# Reshaping a nanobody against a MoaD/ThiS family protein

A proline sits just short of the end of our target's chain, its rigid, nonpolar ring lying next to an isoleucine. The target is a MoaD/ThiS family protein from a Planctomycetaceae bacterium, and the binder is a nanobody of 116 residues. Every structure and binding effect here is a model's prediction, and experiments might show something different.

The target reads: MQLKIRYETLLKRAAGVARQSIDVAETQDVRDIVGELASQANNKVRSMLVDAAGNMQPSLLIFVNDCQVNASDSCPLSDGDEITLMSPISGG

The starting nanobody reads: EVQLVESGGGLVQAGGSLRLSCAASGSLSSDDILGWYRQAPGKQRVVVASILGDEGAFYSNSVKGRFTISRDNAKNTVYLQMNSLKPEDTAVYYCWLFLASGTEYWGQGTQVTVSS

We number both chains sequentially, without an antibody numbering scheme. Our proline is target Pro88, and binder Ile33, Leu52 and Phe98 meet it from CDR1, CDR2 and CDR3 respectively. Binder Phe58 covers target Arg6, Glu8, Thr84 and Met86. In the framework, Val47 pairs backbones with target Asp66, and Tyr37 hydrogen-bonds to target Gln68.

Mutations are always in the binder, and we compare each variant with the incumbent, the best design so far.

## Gly56Tyr

With Gly56Tyr in CDR2, the nanobody is expected to be a much stronger binder. Glycine has no side chain and makes no lasting contact here. Tyrosine lays its ring against target Thr9 and Leu10 and hydrogen-bonds to Arg13, so the gain plausibly comes from covering nonpolar surface while offering a polar partner at its edge. This variant becomes the incumbent.

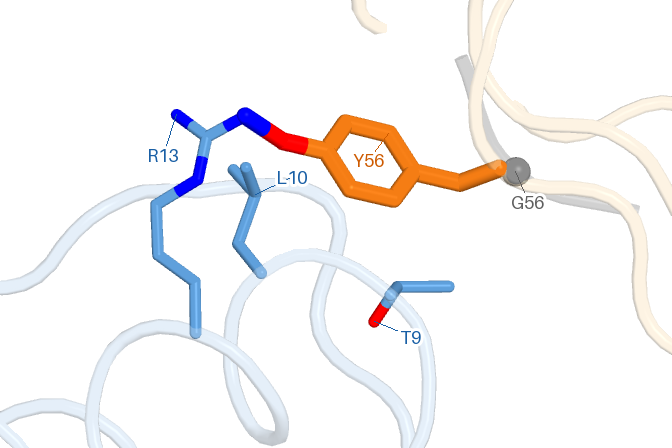
Gly56Tyr beside target Thr9, Leu10 and Arg13, with the old side chain in gray, the new one in orange and target residues in blue. Throughout, dashed lines are the polar contacts of just the one model drawn; the description keeps to bonds found in a majority of the models.

## Ala100Ile and Glu104Thr

Ala100Ile and Glu104Thr, both in CDR3, reduce predicted binding. Isoleucine keeps alanine's contact with target Ile89 and adds Pro88. But the shorter threonine gives up glutamate's hydrogen bond to target Gln68, even as binder Tyr37 settles against that residue. The lost bond may outweigh the extra packing, though we cannot separate the two mutations.

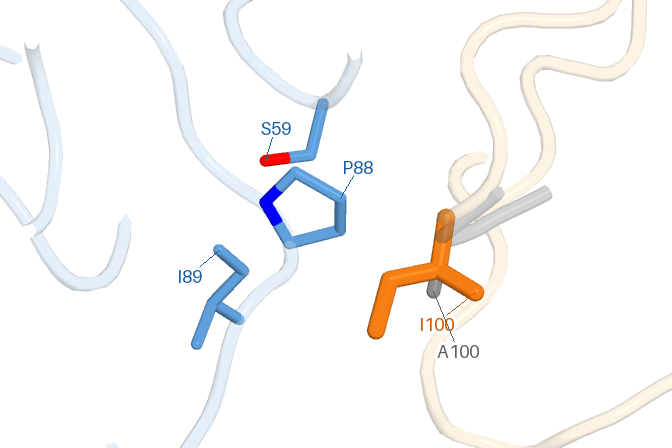
Ala100Ile with target Ser59, Pro88 and Ile89.

## Ser101Leu and Gly102Tyr

Ser101Leu with Gly102Tyr is computed to be strongly unfavorable. Both original CDR3 residues only brush target Pro58. The leucine finds no lasting partner, while the tyrosine rests on target Pro58 and Ser59, and binder Glu104 loses its hydrogen bond to Gln68. Perhaps the added bulk, or the loss of a flexible glycine, disturbs the loop.

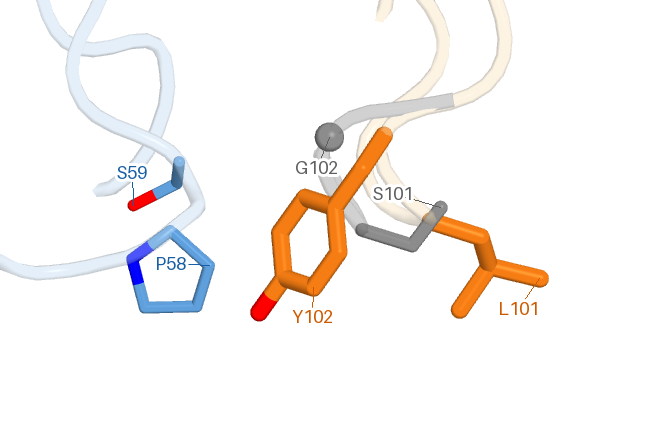
Gly102Tyr and Ser101Leu with target Pro58 and Ser59.

## Glu55Pro and Phe58Gly

Put Glu55Pro and Phe58Gly into CDR2, and the design is far less likely to bind, by the model. It no longer has a reliable placement on the target. In the incumbent, Glu55 only grazes target Arg13, whereas Phe58 spreads across Arg6, Glu8, Thr84 and Met86. Removing that ring is the natural suspect, but proline could also distort the loop.

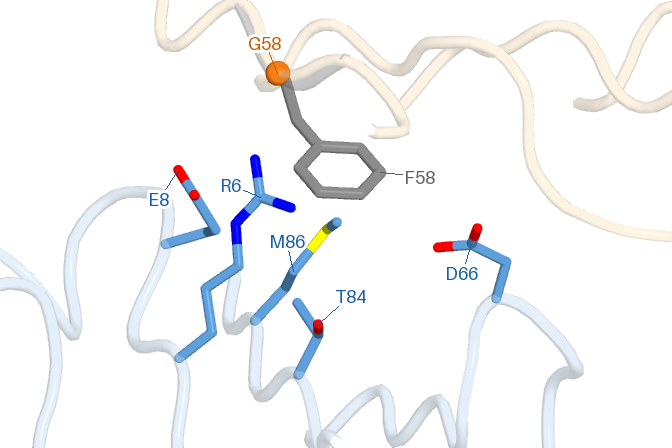
Phe58Gly, with the variant laid onto the incumbent's pose, beside target Arg6, Glu8, Asp66, Thr84 and Met86.

## Leu52Val

Leu52Val alone cuts predicted binding sharply. Leucine in CDR2 bridges target Thr9, Leu10 and Pro88, while valine, one carbon shorter, holds only Thr9. Farther away, binder Val46 loses its contact with target Asp66, and Lys64 moves away from the like charge of target Arg6. It seems that a nonpolar side chain here also needs enough reach.

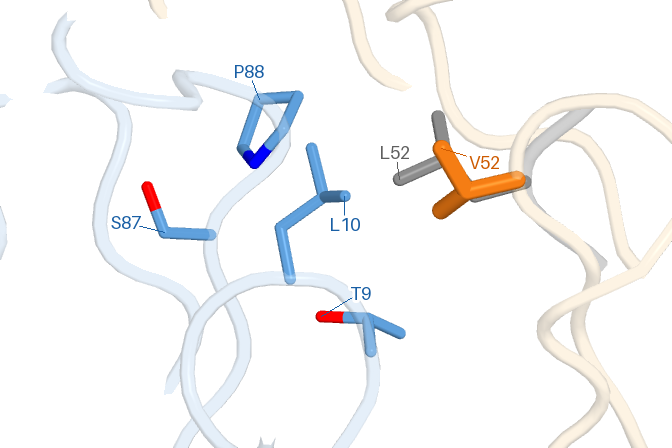
Leu52Val with target Thr9, Leu10, Ser87 and Pro88.

## Leu52Thr

Leu52Thr is expected to give a weaker binder. Threonine lets go of target Leu10 and Pro88 and scarcely reaches Thr9. Binder Tyr56 shifts too, leaving Leu10 and Arg13 to rest on target Lys12 and hydrogen-bond with Glu8 and Lys12. Short reach again fits the loss, and those new contacts may explain why the polar threonine costs less than valine. Leucine stays.

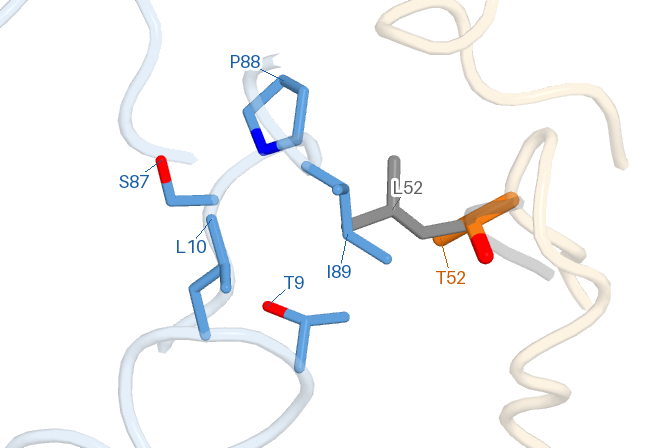
Leu52Thr with target Thr9, Leu10, Ser87, Pro88 and Ile89.

## Leu52Met and Tyr56His

Together, Leu52Met and Tyr56His are computed to be highly unfavorable. Methionine keeps leucine's contacts with target Thr9, Leu10 and Pro88. Histidine, smaller and more polar than tyrosine, loses Leu10 and the bond to Arg13 and only skims Thr9. The contacts point to position 56, although a flexible methionine may carry its own cost.

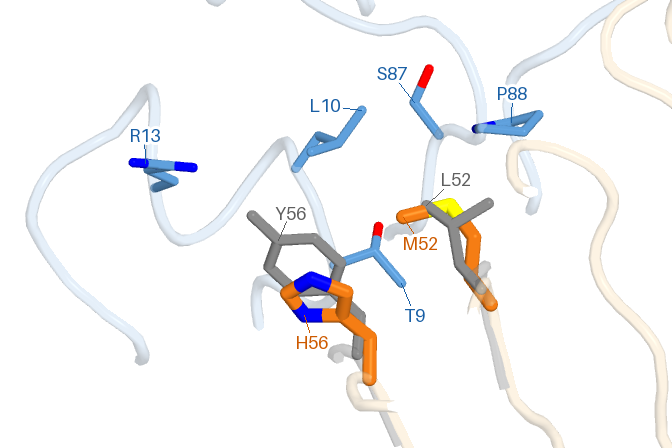
Leu52Met and Tyr56His with target Thr9, Leu10, Arg13, Ser87 and Pro88.

## Asp31Ser and Phe98Met

Predicted binding falls steeply with Asp31Ser in CDR1 and Phe98Met in CDR3. Position 31 stays at the fringe of target Pro88, and methionine meets target Ser59, Leu61 and Pro88 just as phenylalanine does. Binder Tyr37 gains packing against Gln68, while Glu104 loses its bond there. These contacts hardly explain so large a drop, but a flat, rigid ring may fill the space at 98 better.

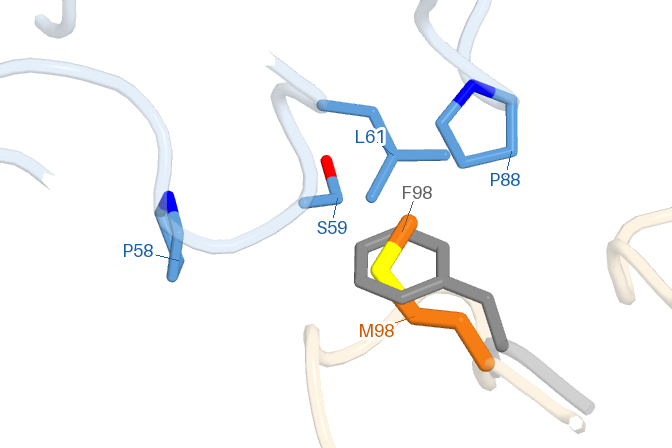
Phe98Met with target Pro58, Ser59, Leu61 and Pro88.

## Leu52Ile and Tyr56Phe

The conservative pair Leu52Ile and Tyr56Phe is expected to make a far weaker binder. Isoleucine branches closer to the backbone, and it keeps target Thr9 and Pro88 but misses Leu10. Phenylalanine lies against Leu10 and Arg13, but it loses Thr9 and has no hydroxyl for the hydrogen bond. Either change could be responsible, and a new contact between binder Tyr37 and target Gln68 does not compensate.

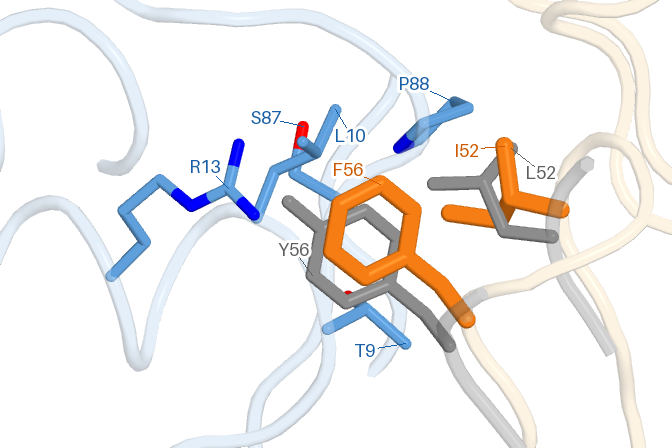
Tyr56Phe and Leu52Ile with target Thr9, Leu10, Arg13, Ser87 and Pro88.

## Tyr56Trp and Phe98Glu

Tyr56Trp plus Phe98Glu leaves the nanobody much less likely to bind, by the model. The complex is too uncertain for us to read new contacts. Glutamate would bring a charge to where phenylalanine covers nonpolar target Leu61 and Pro88, and tryptophan may be too bulky for tyrosine's place against Thr9 and Leu10.

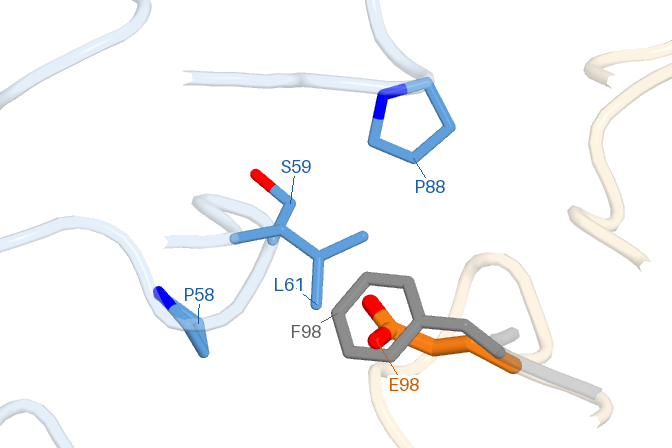
Phe98Glu, with the variant superimposed on the incumbent's pose, beside target Pro58, Ser59, Leu61 and Pro88.

## Ser101Thr

With Ser101Thr, predicted binding is essentially unchanged. Both side chains are small and polar, and both make only glancing contact with target Pro58, so the extra methyl group apparently has little to do. We keep serine.

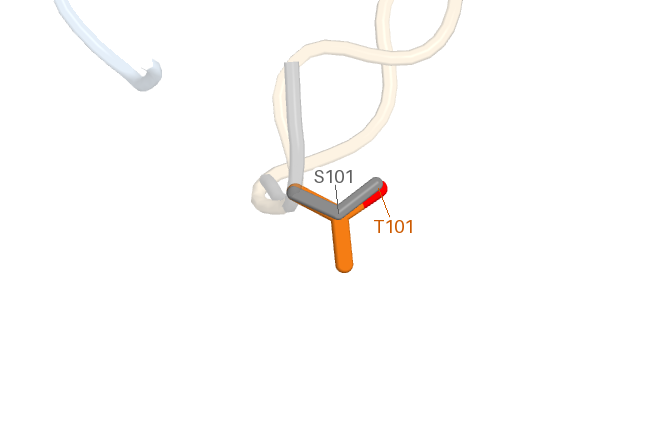
Ser101Thr, with no target residue near enough to be drawn.

## Tyr56His and Phe98Ser

Combining Tyr56His and Phe98Ser is computed to be very unfavorable. No dependable arrangement of the complex emerges. The tyrosine against target Thr9 and Leu10 and the phenylalanine against Leu61 and Pro88 both give way to smaller, more polar residues, which probably weakens two parts of the interface at once.

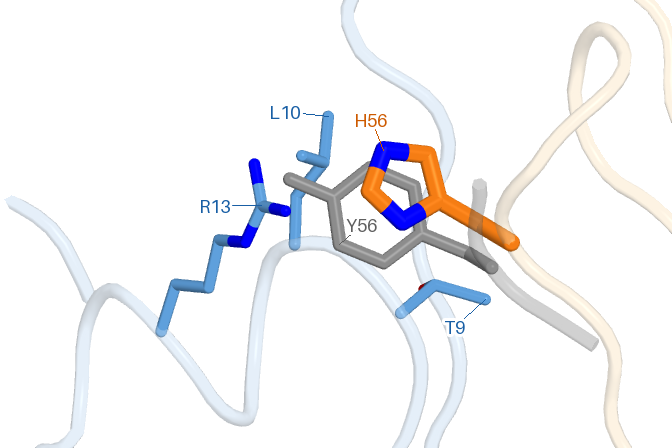
Tyr56His with target Thr9, Leu10 and Arg13.

## Ala57Pro and Glu104Gln

Ala57Pro in CDR2 and Glu104Gln in CDR3 improve predicted binding. Alanine has no lasting contact, and proline only edges up to target Glu8, though it may stiffen the loop between binder Tyr56 and Phe58. Glutamine keeps the hydrogen bond to target Gln68 without a charge, which could make it easier to shield from water. We cannot divide the credit, and both mutations enter the new incumbent.

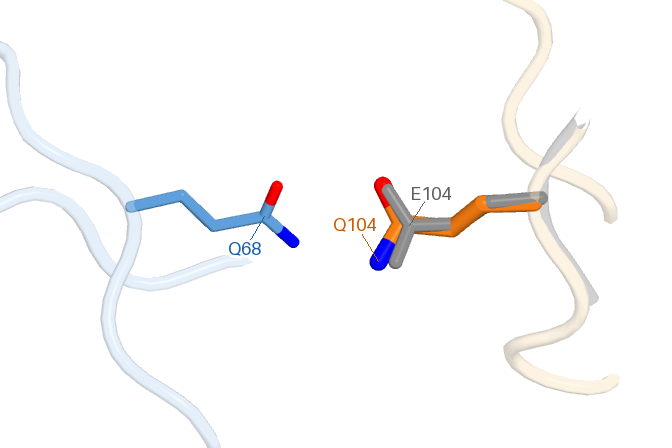
Glu104Gln with target Gln68.

## Asp32Ser and Leu34Ile

Adding Asp32Ser and Leu34Ile in CDR1 makes the design more likely to bind, by the model. Neither original residue holds the target; now serine just grazes Pro88, and isoleucine still makes no regular contact. Between them, however, binder Ile33 gains target Met86. The benefit may therefore be indirect, through a better-seated loop. We carry both forward, and this is now the incumbent.

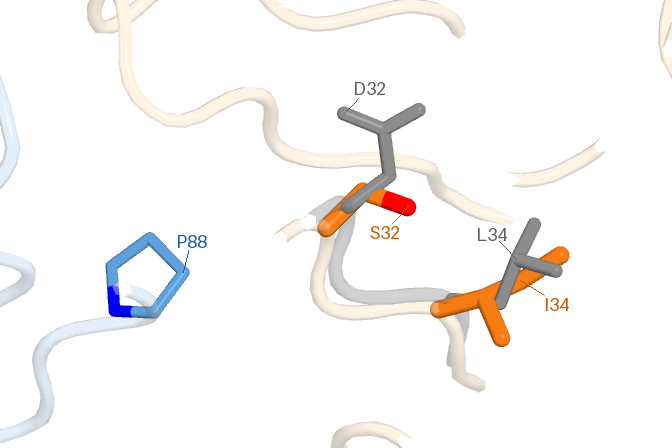
Asp32Ser and Leu34Ile with target Pro88.

## Ile33Thr and Gly102Ser

A much weaker binder is expected from Ile33Thr with Gly102Ser. Threonine stays against target Pro88 and gains hydrogen bonds to its backbone, but loses isoleucine's contact with Met86. Serine only skims target Pro58 and Ser59. Elsewhere, binder Leu52 trades Thr9 for Ile89, Ala100 loses Ile89, and Gln104 loses its bond to Gln68. The new hydrogen bonds apparently cannot pay for this wider rearrangement.

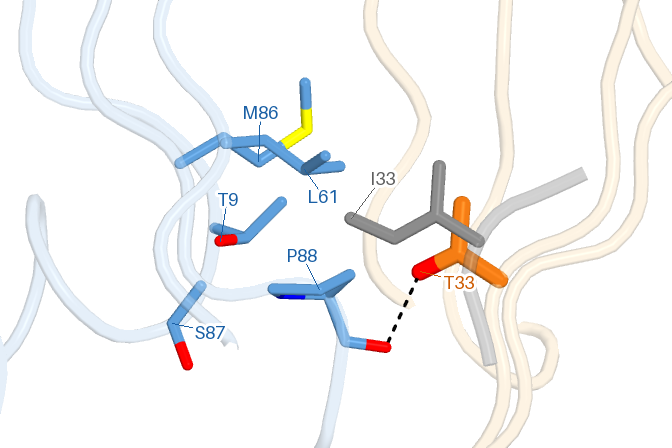
Ile33Thr with target Thr9, Leu61, Met86, Ser87 and Pro88.

## Tyr59Gln and Phe98Trp

Tyr59Gln in CDR2 and Phe98Trp in CDR3 leave predicted binding about where it is. Binder position 59 bonds to target Arg6 through its backbone, so the bond survives the swap. Tryptophan keeps target Ser59, Leu61 and Pro88 and adds a hydrogen bond to the Ser59 backbone, while binder Phe58 loses Thr84. A larger aromatic ring seems to fit at 98, at least in this pairing, but the incumbent stays.

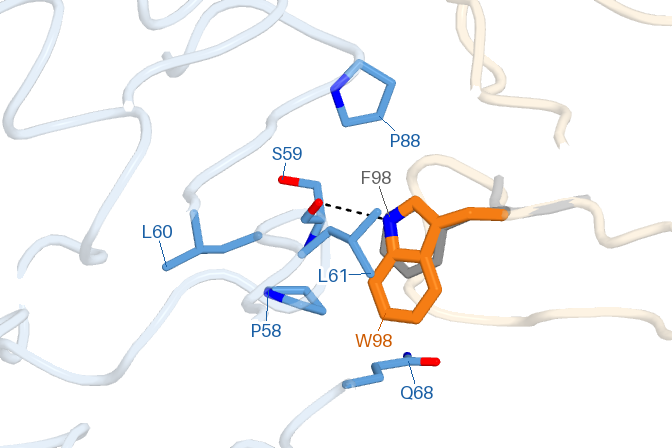
Phe98Trp with target Pro58, Ser59, Leu60, Leu61, Gln68 and Pro88.

## Ser101Phe and Gln104Leu

Ser101Phe with Gln104Leu is computed to be unfavorable. Phenylalanine, for all its size, engages target Pro58 no more than serine does. Leucine cannot keep glutamine's hydrogen bond to target Gln68, and binder Tyr37 loses its bond there too. Binder Trp96 gains target Phe63 and Phe98 gains Leu60, but that may not offset stripping Gln68 of polar partners.

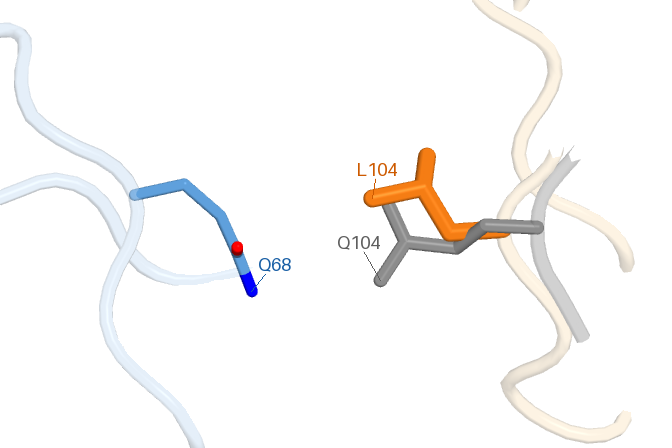
Gln104Leu with target Gln68.

## Ile33Thr and Ser101Asp

Under Ile33Thr and Ser101Asp, predicted binding is greatly reduced. Threonine leaves target Met86 and Pro88 for Leu61, while aspartate remains on the margin of Pro58. Binder Phe98 also loses Pro88, and Tyr37 loses Phe63. Both variants with threonine at 33 give up Met86, suggesting that this spot needs a larger nonpolar side chain, though neither tests the mutation alone.

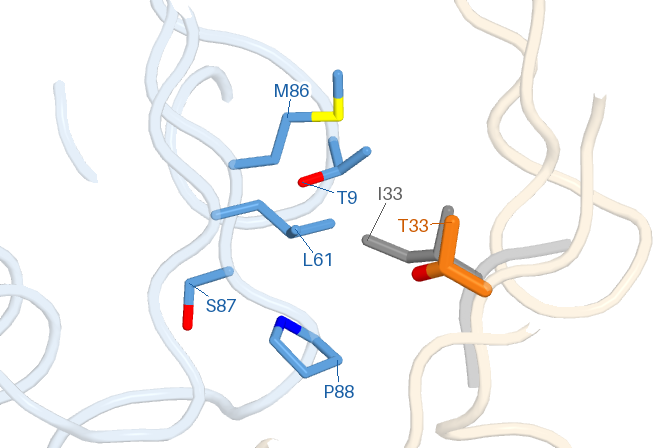
Ile33Thr with target Thr9, Leu61, Met86, Ser87 and Pro88.

## What this target wants from a binder

The best design overall carries Asp32Ser, Leu34Ile, Gly56Tyr, Ala57Pro and Glu104Gln. It is expected to be a far stronger binder than the starting nanobody, and its interface is modelled with confidence.

Its sequence is: EVQLVESGGGLVQAGGSLRLSCAASGSLSSDSIIGWYRQAPGKQRVVVASILGDEYPFYSNSVKGRFTISRDNAKNTVYLQMNSLKPEDTAVYYCWLFLASGTQYWGQGTQVTVSS

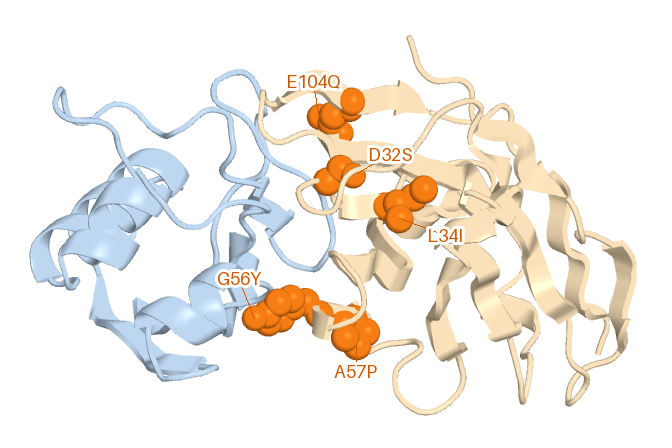
The whole final complex, with the target in pale blue, the binder in pale orange and the side chains that differ from the start as orange spheres.

The predictions favor well-fitted nonpolar side chains around target Pro88: isoleucine at binder position 33, reaching to Met86; leucine at 52, bridging to Thr9 and Leu10; and an aromatic ring at 98, over Ser59 and Leu61. They also favor tyrosine at 56, against Thr9 and Leu10. Its hydrogen bond to Arg13 is no longer evident in the final design, so packing may be its more durable contribution.

Around that core, the favored design keeps binder Phe58 across target Arg6, Glu8, Thr84 and Met86, Trp96 on Leu61, and the backbone pairing of Val47 with Asp66, though none is tested alone. Target Gln68 appears to want hydrogen-bonding partners, here binder Tyr37 and Gln104. Pro57, Ser32 and Ile34 may help by shaping the loops.

The predictions argue against shortening position 52. Less directly, because these mutations come in pairs, they argue against removing the rings at 56, 58 or 98, putting threonine at 33, adding bulk at 101 and 102, or giving up the hydrogen bond at 104. On this target, the model does not reward extra contacts that come at the expense of those already in place.